# Mutating a minibinder against a mitochondrial translocase subunit

The target, a mitochondrial import inner membrane translocase subunit from Mucoromycota: MSSLLPKPNSNLEFDEATQKELGKFLESENARMRLQQSIHTFTDLCWDKCINKISNKIDRGEETCLTNCVERFLDTSLFIVKRLEETRKNLS

The starting binder, 71 residues long: SDEEELEKKFKKMWKKVHKLLLRVALKRLKRARKRSGKDSSEDEEVIEKLAENPDEPRFEKKFKKYLKKLQ

Predicted starting complex, target first:
Amino acid sequence: MSSLLPKPNSNLEFDEATQKELGKFLESENARMRLQQSIHTFTDLCWDKCINKISNKIDRGEETCLTNCVERFLDTSLFIVKRLEETRKNLS
Amino acid sequence: SDEEELEKKFKKMWKKVHKLLLRVALKRLKRARKRSGKDSSEDEEVIEKLAENPDEPRFEKKFKKYLKKLQ
């Protein structure tokens, strides 16, 4: 086989600036996906808790219930993330 | 038919609830990150985009549960 084979590592043609930009994009996409998954999860939970009728609009009580529900979910999620990070630091 | 009208009405409310929860979540996350992007058209675009594609398996499960309640 001749040595003129182009290296399939075209990712080696990514300079440092391009690799940094790709990393930022992937973090942004990962964050967006996690947000969407969280929204689907607490939509499921908060719907069951707060919605008992189907109407043309969300009434005032339903809106308050939904808002409180998602805020409590987010409070719990931030607390869990904080505790996990503290545990990880202690184990290092 | 009647079921199609119920599904359309249910889907409209499902989307409204989705958008409300997205708006609350985004406001909370921006507060935590100390962003100043209030009134940004990008936020409204993100909300519309995330709400545009409902989770079809979750939606279908909820709608069938609702139909069972009506029986």
């Amino acid at each position: 086989m001749s040595s003129l084979l182009p290296k399939p590592n075209s990712n080696l043609e990514f300079d440092e600036a391009t690799q940094k930009e790709l990393g930022k994009f992937l973090e942004s996409e990962n964050a967006r996906m996690r947000l969407q998954q969280s929204i689907h999860t607490f939509t499921d939970l908060c719907w069951d808790k707060c919605i008992n009728k189907i109407s043309n609009k969300i009434d005032r009580g339903e809106e308050t219930c939904l808002t409180n529900c998602v805020e409590r979910f987010l409070d719990t999620s931030l607390f869990i993330v904080k505790r996990l990070e503290e545990t990880r630091k202690n184990l290092s | 038919s009647d079921e199609e009208e119920l599904e359309k009405k249910f889907k409209k409310m499902w989307k409204k609830v989705h958008k409300l929860l997205l708006r609350v979540a985004l406001k909370r996350l921006k507060r935590a990150r100390k962003r100043s992007g209030k009134d940004s058209s990008e936020d409204e675009e993100v909300i519309e985009k995330l709400a545009e594609n409902p989770d079809e398996p979750r939606f279908e499960k909820k709608f069938k549960k609702y139909l069972k309640k009506l029986q």

The binder's first helix lay along a largely hydrophobic target surface formed by helical residues Ile39, Phe42, Trp47, Leu66 and Val70 and loop residues Ile51, Ile54 and Ile58. Its second helix met target Gln36, and its third reached target His40, Asp44 and Asp48.

All structures and outcomes here were computed by a model, and none was measured. Each mutant was built on and compared with the incumbent, the best design so far.

## L50Y, D55H and K65R

Predicted binding was about unchanged, and the start remained the incumbent. Binder Tyr50 hydrogen-bonded to target Arg32, and binder Arg65 formed a salt bridge with target Asp48. Binder positions 18 and 55 lost contact with target His40, possibly offsetting those gains.

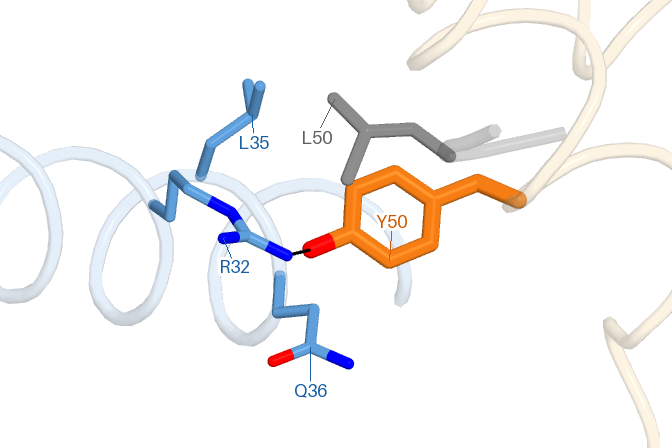
L50Y near target Arg32, Leu35 and Gln36, with the old side chain gray, the new one orange and target residues blue. Throughout, dashed lines are the polar contacts of just the one model drawn; the text counts only contacts that most of the models share.

## F10Y and R58K

The modelled interface held level, and neither mutation was kept. Binder Tyr10 preserved the aromatic packing against target Trp47 and Ile54 and added a hydrogen bond to Trp47. Binder Lys58 still touched target Asp44 but lacked arginine's salt bridge.

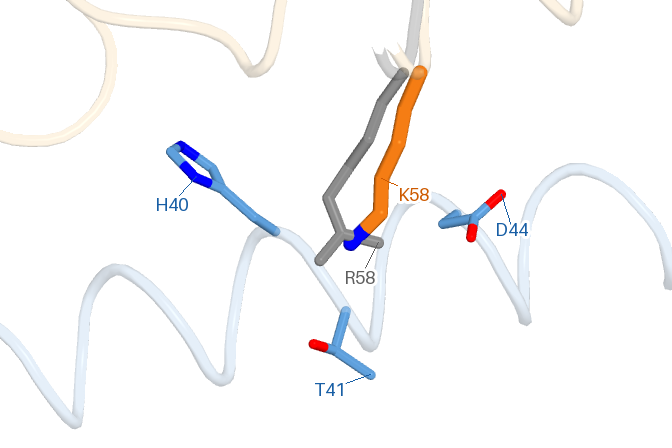
R58K beside target His40, Thr41 and Asp44.

## A25F, D55S and Y66V

This mutant was far less likely to bind, by the model, and was discarded. It could not be placed reliably, leaving no contacts to compare. Binder Ala25 had only grazed target Leu35, Ile39, Phe42 and Leu74; phenylalanine may have overfilled that space, though it was not tested alone.

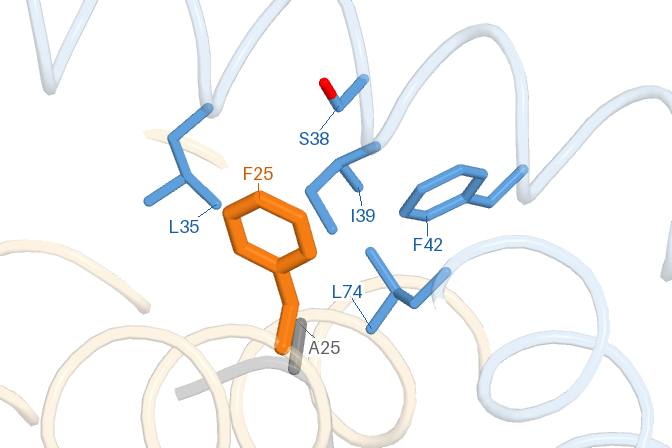
A25F among target Leu35, Ile39, Phe42 and Leu74.

## R28I, L50F and K62T

These mutations were expected to reduce affinity and were dropped. Binder Ile28 retained contact with target Leu74 but lost the salt bridge to Asp75. Binder Thr62 kept target Trp47 while losing Asp44 and Asp48, perhaps because threonine was too short to reach them.

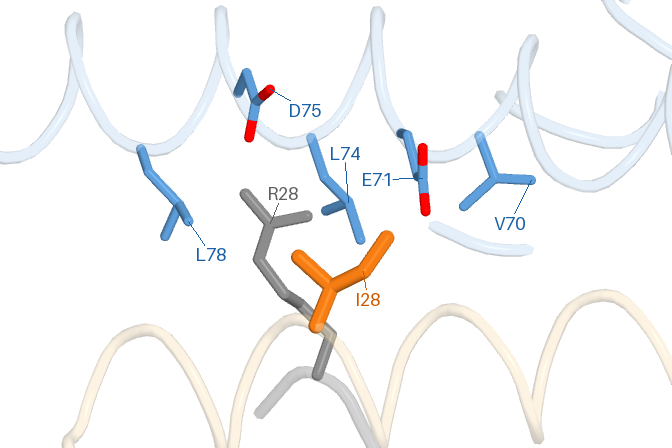
R28I near target Glu71, Leu74 and Asp75.

## W14Y, V17L and L50V

The modelled interface deteriorated, so the incumbent stayed. Binder Tyr14 and Val50 kept their predecessors' partners, whereas binder Leu17 lost target Ile51 and Ile58. Compact valine may have fitted beside the loop better than the longer leucine.

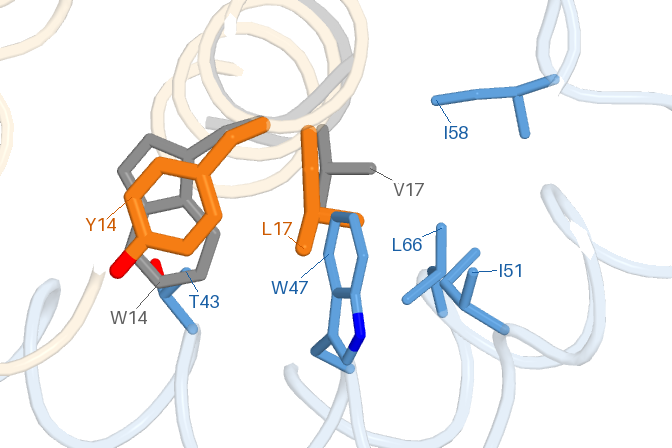
V17L and W14Y with target Trp47, Ile51, Ile58 and Leu66.

## L22M, L26W and D55N

Expected affinity hardly moved, and the mutations were not adopted. Binder Met22 substituted for leucine against target Ile39. Binder Trp26 and Asn55 lost their hold on target Leu35 and His40, respectively, suggesting that those contacts mattered little.

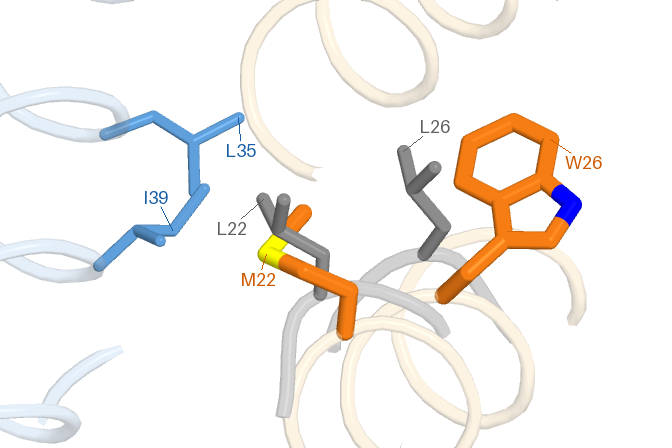
L22M and L26W beside target Leu35 and Ile39.

## R28E, L29D and L50K

By the model, this mutant was about as likely to bind as the incumbent, which stayed. Binder Glu28 replaced a salt bridge with a negative charge near target Glu71 and Asp75, and binder Asp29 lost target Leu35. The contacts did not explain this tolerance.

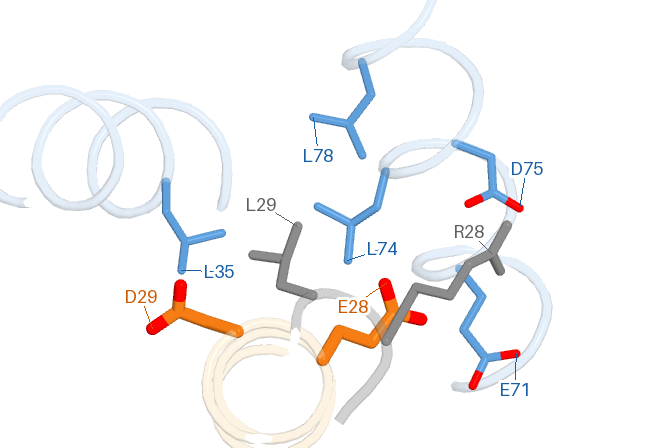
R28E and L29D near target Leu35, Glu71 and Asp75.

## E4A, L20F and K62Q

These mutations were expected to enhance affinity, and the mutant became the incumbent. Binder Leu20 had touched only target Glu63; phenylalanine also reached Ile58 and Leu66, plausibly burying more hydrophobic surface. Binder Gln62 gave up lysine's salt bridges but hydrogen-bonded to target Asp48 and stayed against Trp47. Binder position 4 had no lasting contact before or after. No single mutation could be credited.

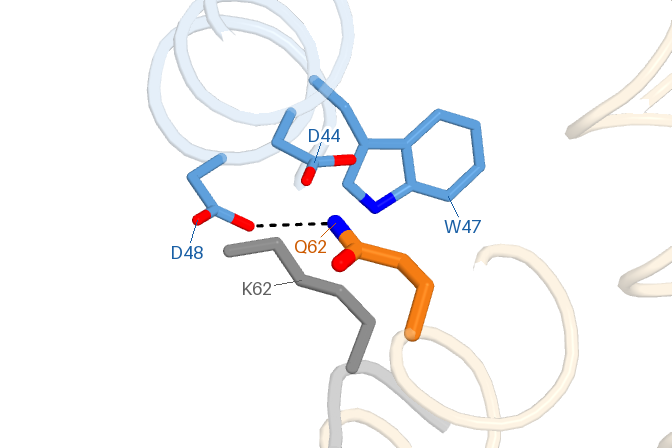
K62Q with target Asp44, Trp47 and Asp48.

## L50E and D55S

The modelled interface improved, and both mutations were carried forward. Binder Leu50 had rested against target Gln36 and Ile39. Glutamate kept the Ile39 contact and hydrogen-bonded to target His40, a plausible match for this partly polar patch. Binder Asp55 had only brushed that histidine, and serine made no persistent contact.

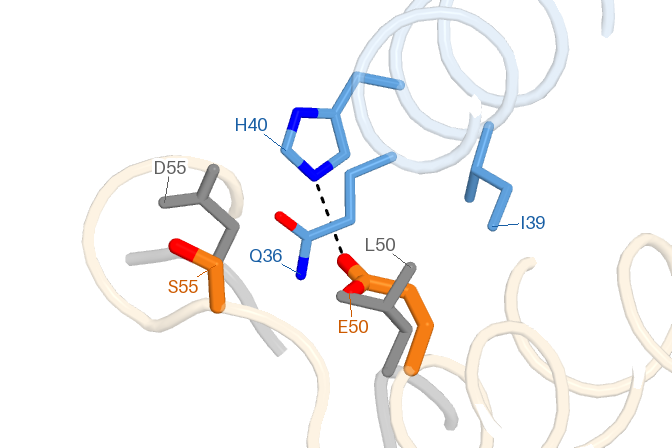
L50E and D55S near target Gln36, Ile39 and His40.

## K9R, F10W and D39Y

A large reduction in affinity was predicted, and the mutant was set aside. Binder Arg9 nearly lost target Ile54, while binder Tyr39 gained target Leu78. Binder Trp10 kept its partners, but binder Gln62 left target Trp47. Crowding by the larger ring was one possibility, though the contacts did not account for so large a decline.

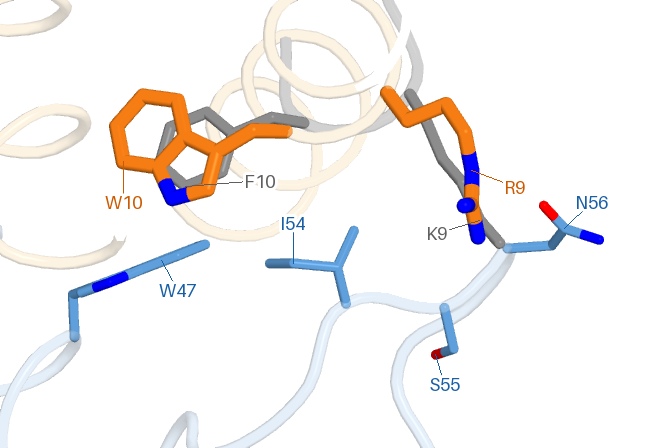
F10W and K9R beside target Trp47 and Ile54.

## M13H, L21K and E50H

The modelled interface deteriorated sharply, leaving the incumbent in place. The binder shifted, its His13 lost target Ile51, and its His50 lacked the hydrogen bond to target His40. Binder Lys21 bonded to the backbone of target Thr43 but sat against hydrophobic Leu66 and Val70, where burying a charge was probably costly.

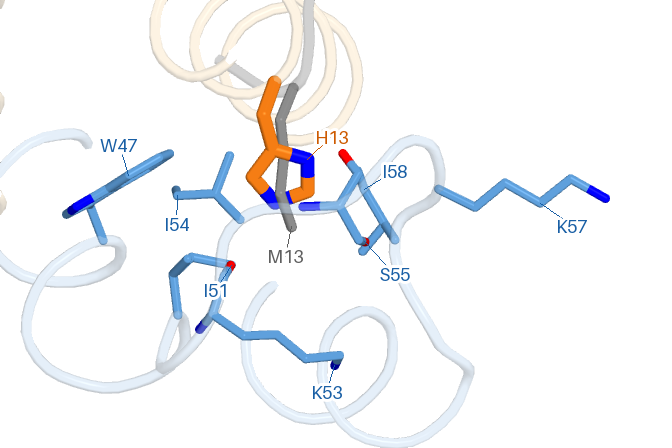
M13H among target Trp47, Ile51, Ile54 and Ser55.

## L21M and L22F

The model made this mutant less likely to bind, and it was dropped. Binder Met21 lost target Cys46, binder Phe22 exchanged target Phe42 for Thr43, and binder Met13 came off target Trp47. Both replacements were hydrophobic, so shape seemed to matter here too.

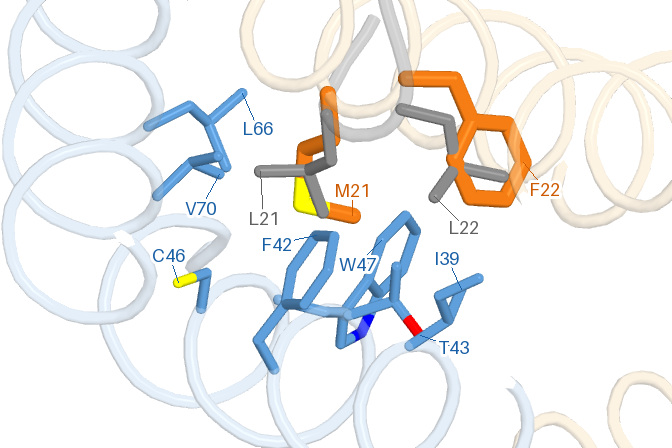
L21M and L22F with target Ile39, Phe42, Thr43 and Cys46.

## M13K and R58A

Little change in affinity was expected, and the incumbent stood. Binder Lys13 kept packing against target Trp47 and Ile51 while adding hydrogen bonds to the loop and a salt bridge to target Glu62. This may have compensated for binder Ala58 losing arginine's polar bonds to target His40, Thr43 and Asp44.

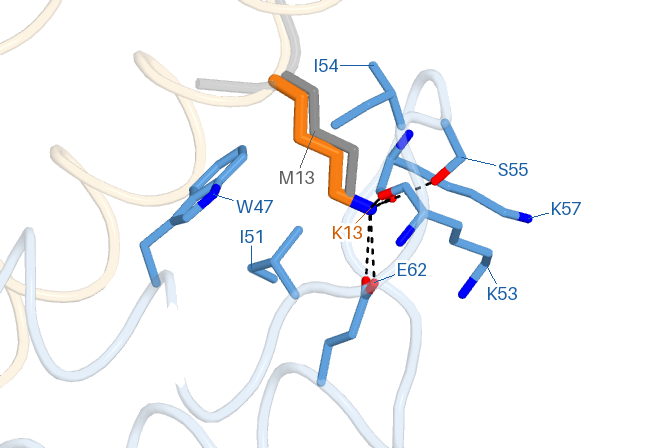
M13K near target Trp47, Ser55, Lys57 and Glu62.

## L22M and K38R

The modelled interface was comparable, and neither mutation was retained. Binder Met22 preserved leucine's contacts with target Ile39 and Phe42, while binder position 38 still had no stable partner. Binder Glu50 lost its bond to target His40, suggesting that this bond was not essential.

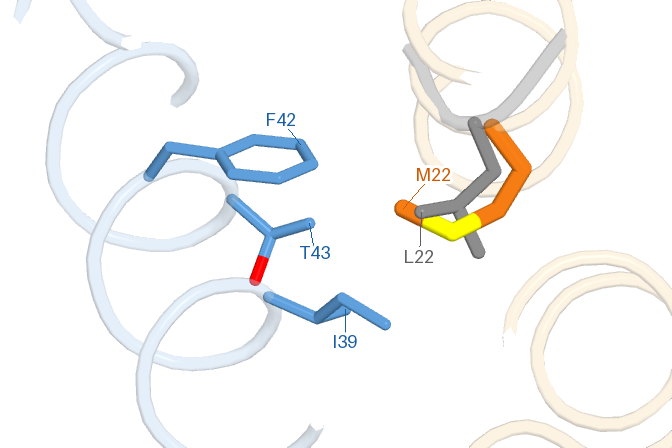
L22M beside target Ile39, Phe42 and Thr43.

## K16L, F20M and D43E

This combination was expected to reduce affinity and was not kept. Binder Leu16 traded a hydrogen bond to the backbone of target Asn56 for packing against Ile58. Binder Met20 and Glu43 kept their partners, but binder Arg58 lost hydrogen bonds to target His40 and Thr43. Either the polar losses or the missing aromatic ring could have contributed.

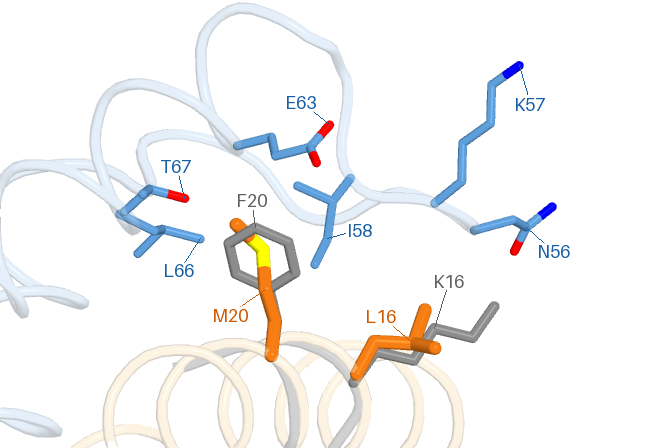
F20M and K16L with target Asn56, Ile58, Glu63 and Leu66.

## F10A, F20M and L21I

Binding became far less likely, by the model, and the incumbent remained. Binder Ala10 lost target Trp47, binder Met20 lost target Ile58, and binder Ile21 lost target Cys46 and Leu66 while gaining Phe42. Together, the mutations probably loosened hydrophobic packing along the first helix.

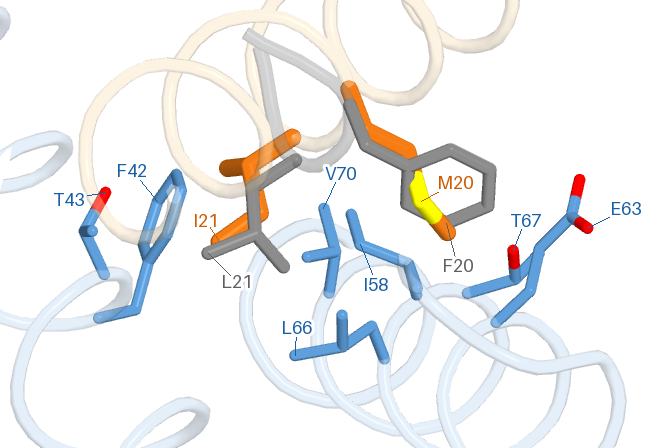
L21I and F20M among target Phe42, Ile58, Leu66 and Val70.

## The final design and what the target wanted

The best design carried E4A, L20F, L50E, D55S and K62Q: SDEAELEKKFKKMWKKVHKFLLRVALKRLKRARKRSGKDSSEDEEVIEKEAENPSEPRFEKQFKKYLKKLQ

By the model, it was far more likely to bind than the start, and its interface was predicted with confidence.

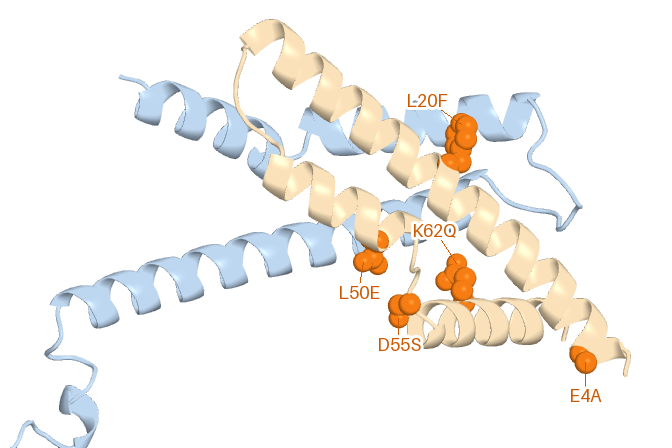
The final complex, with the target pale blue, the binder pale orange and side chains that differ from the start as orange spheres.

The predictions favored a closely fitted hydrophobic face on the binder's first helix: Phe10 against target Trp47 and Ile54, compact Val17 and aromatic Phe20 against target Ile58 and Leu66, and Leu21 against target Cys46 and Val70. Binder position 10 also tolerated tyrosine, position 13 a long methionine or lysine, and position 22 leucine or methionine.

Around that face, the favored binder had polar side chains: Lys16 by the target's Asn56 backbone, Glu50 by its His40 and Gln62 by its Asp48. Salt bridges from binder Arg28 and Arg58 appeared replaceable.

The predictions disfavored combinations that put bulk at binder positions 17 or 25, replaced Leu21, or placed alanine or tryptophan at position 10. Because mutations always came in groups, these preferences remained inferences.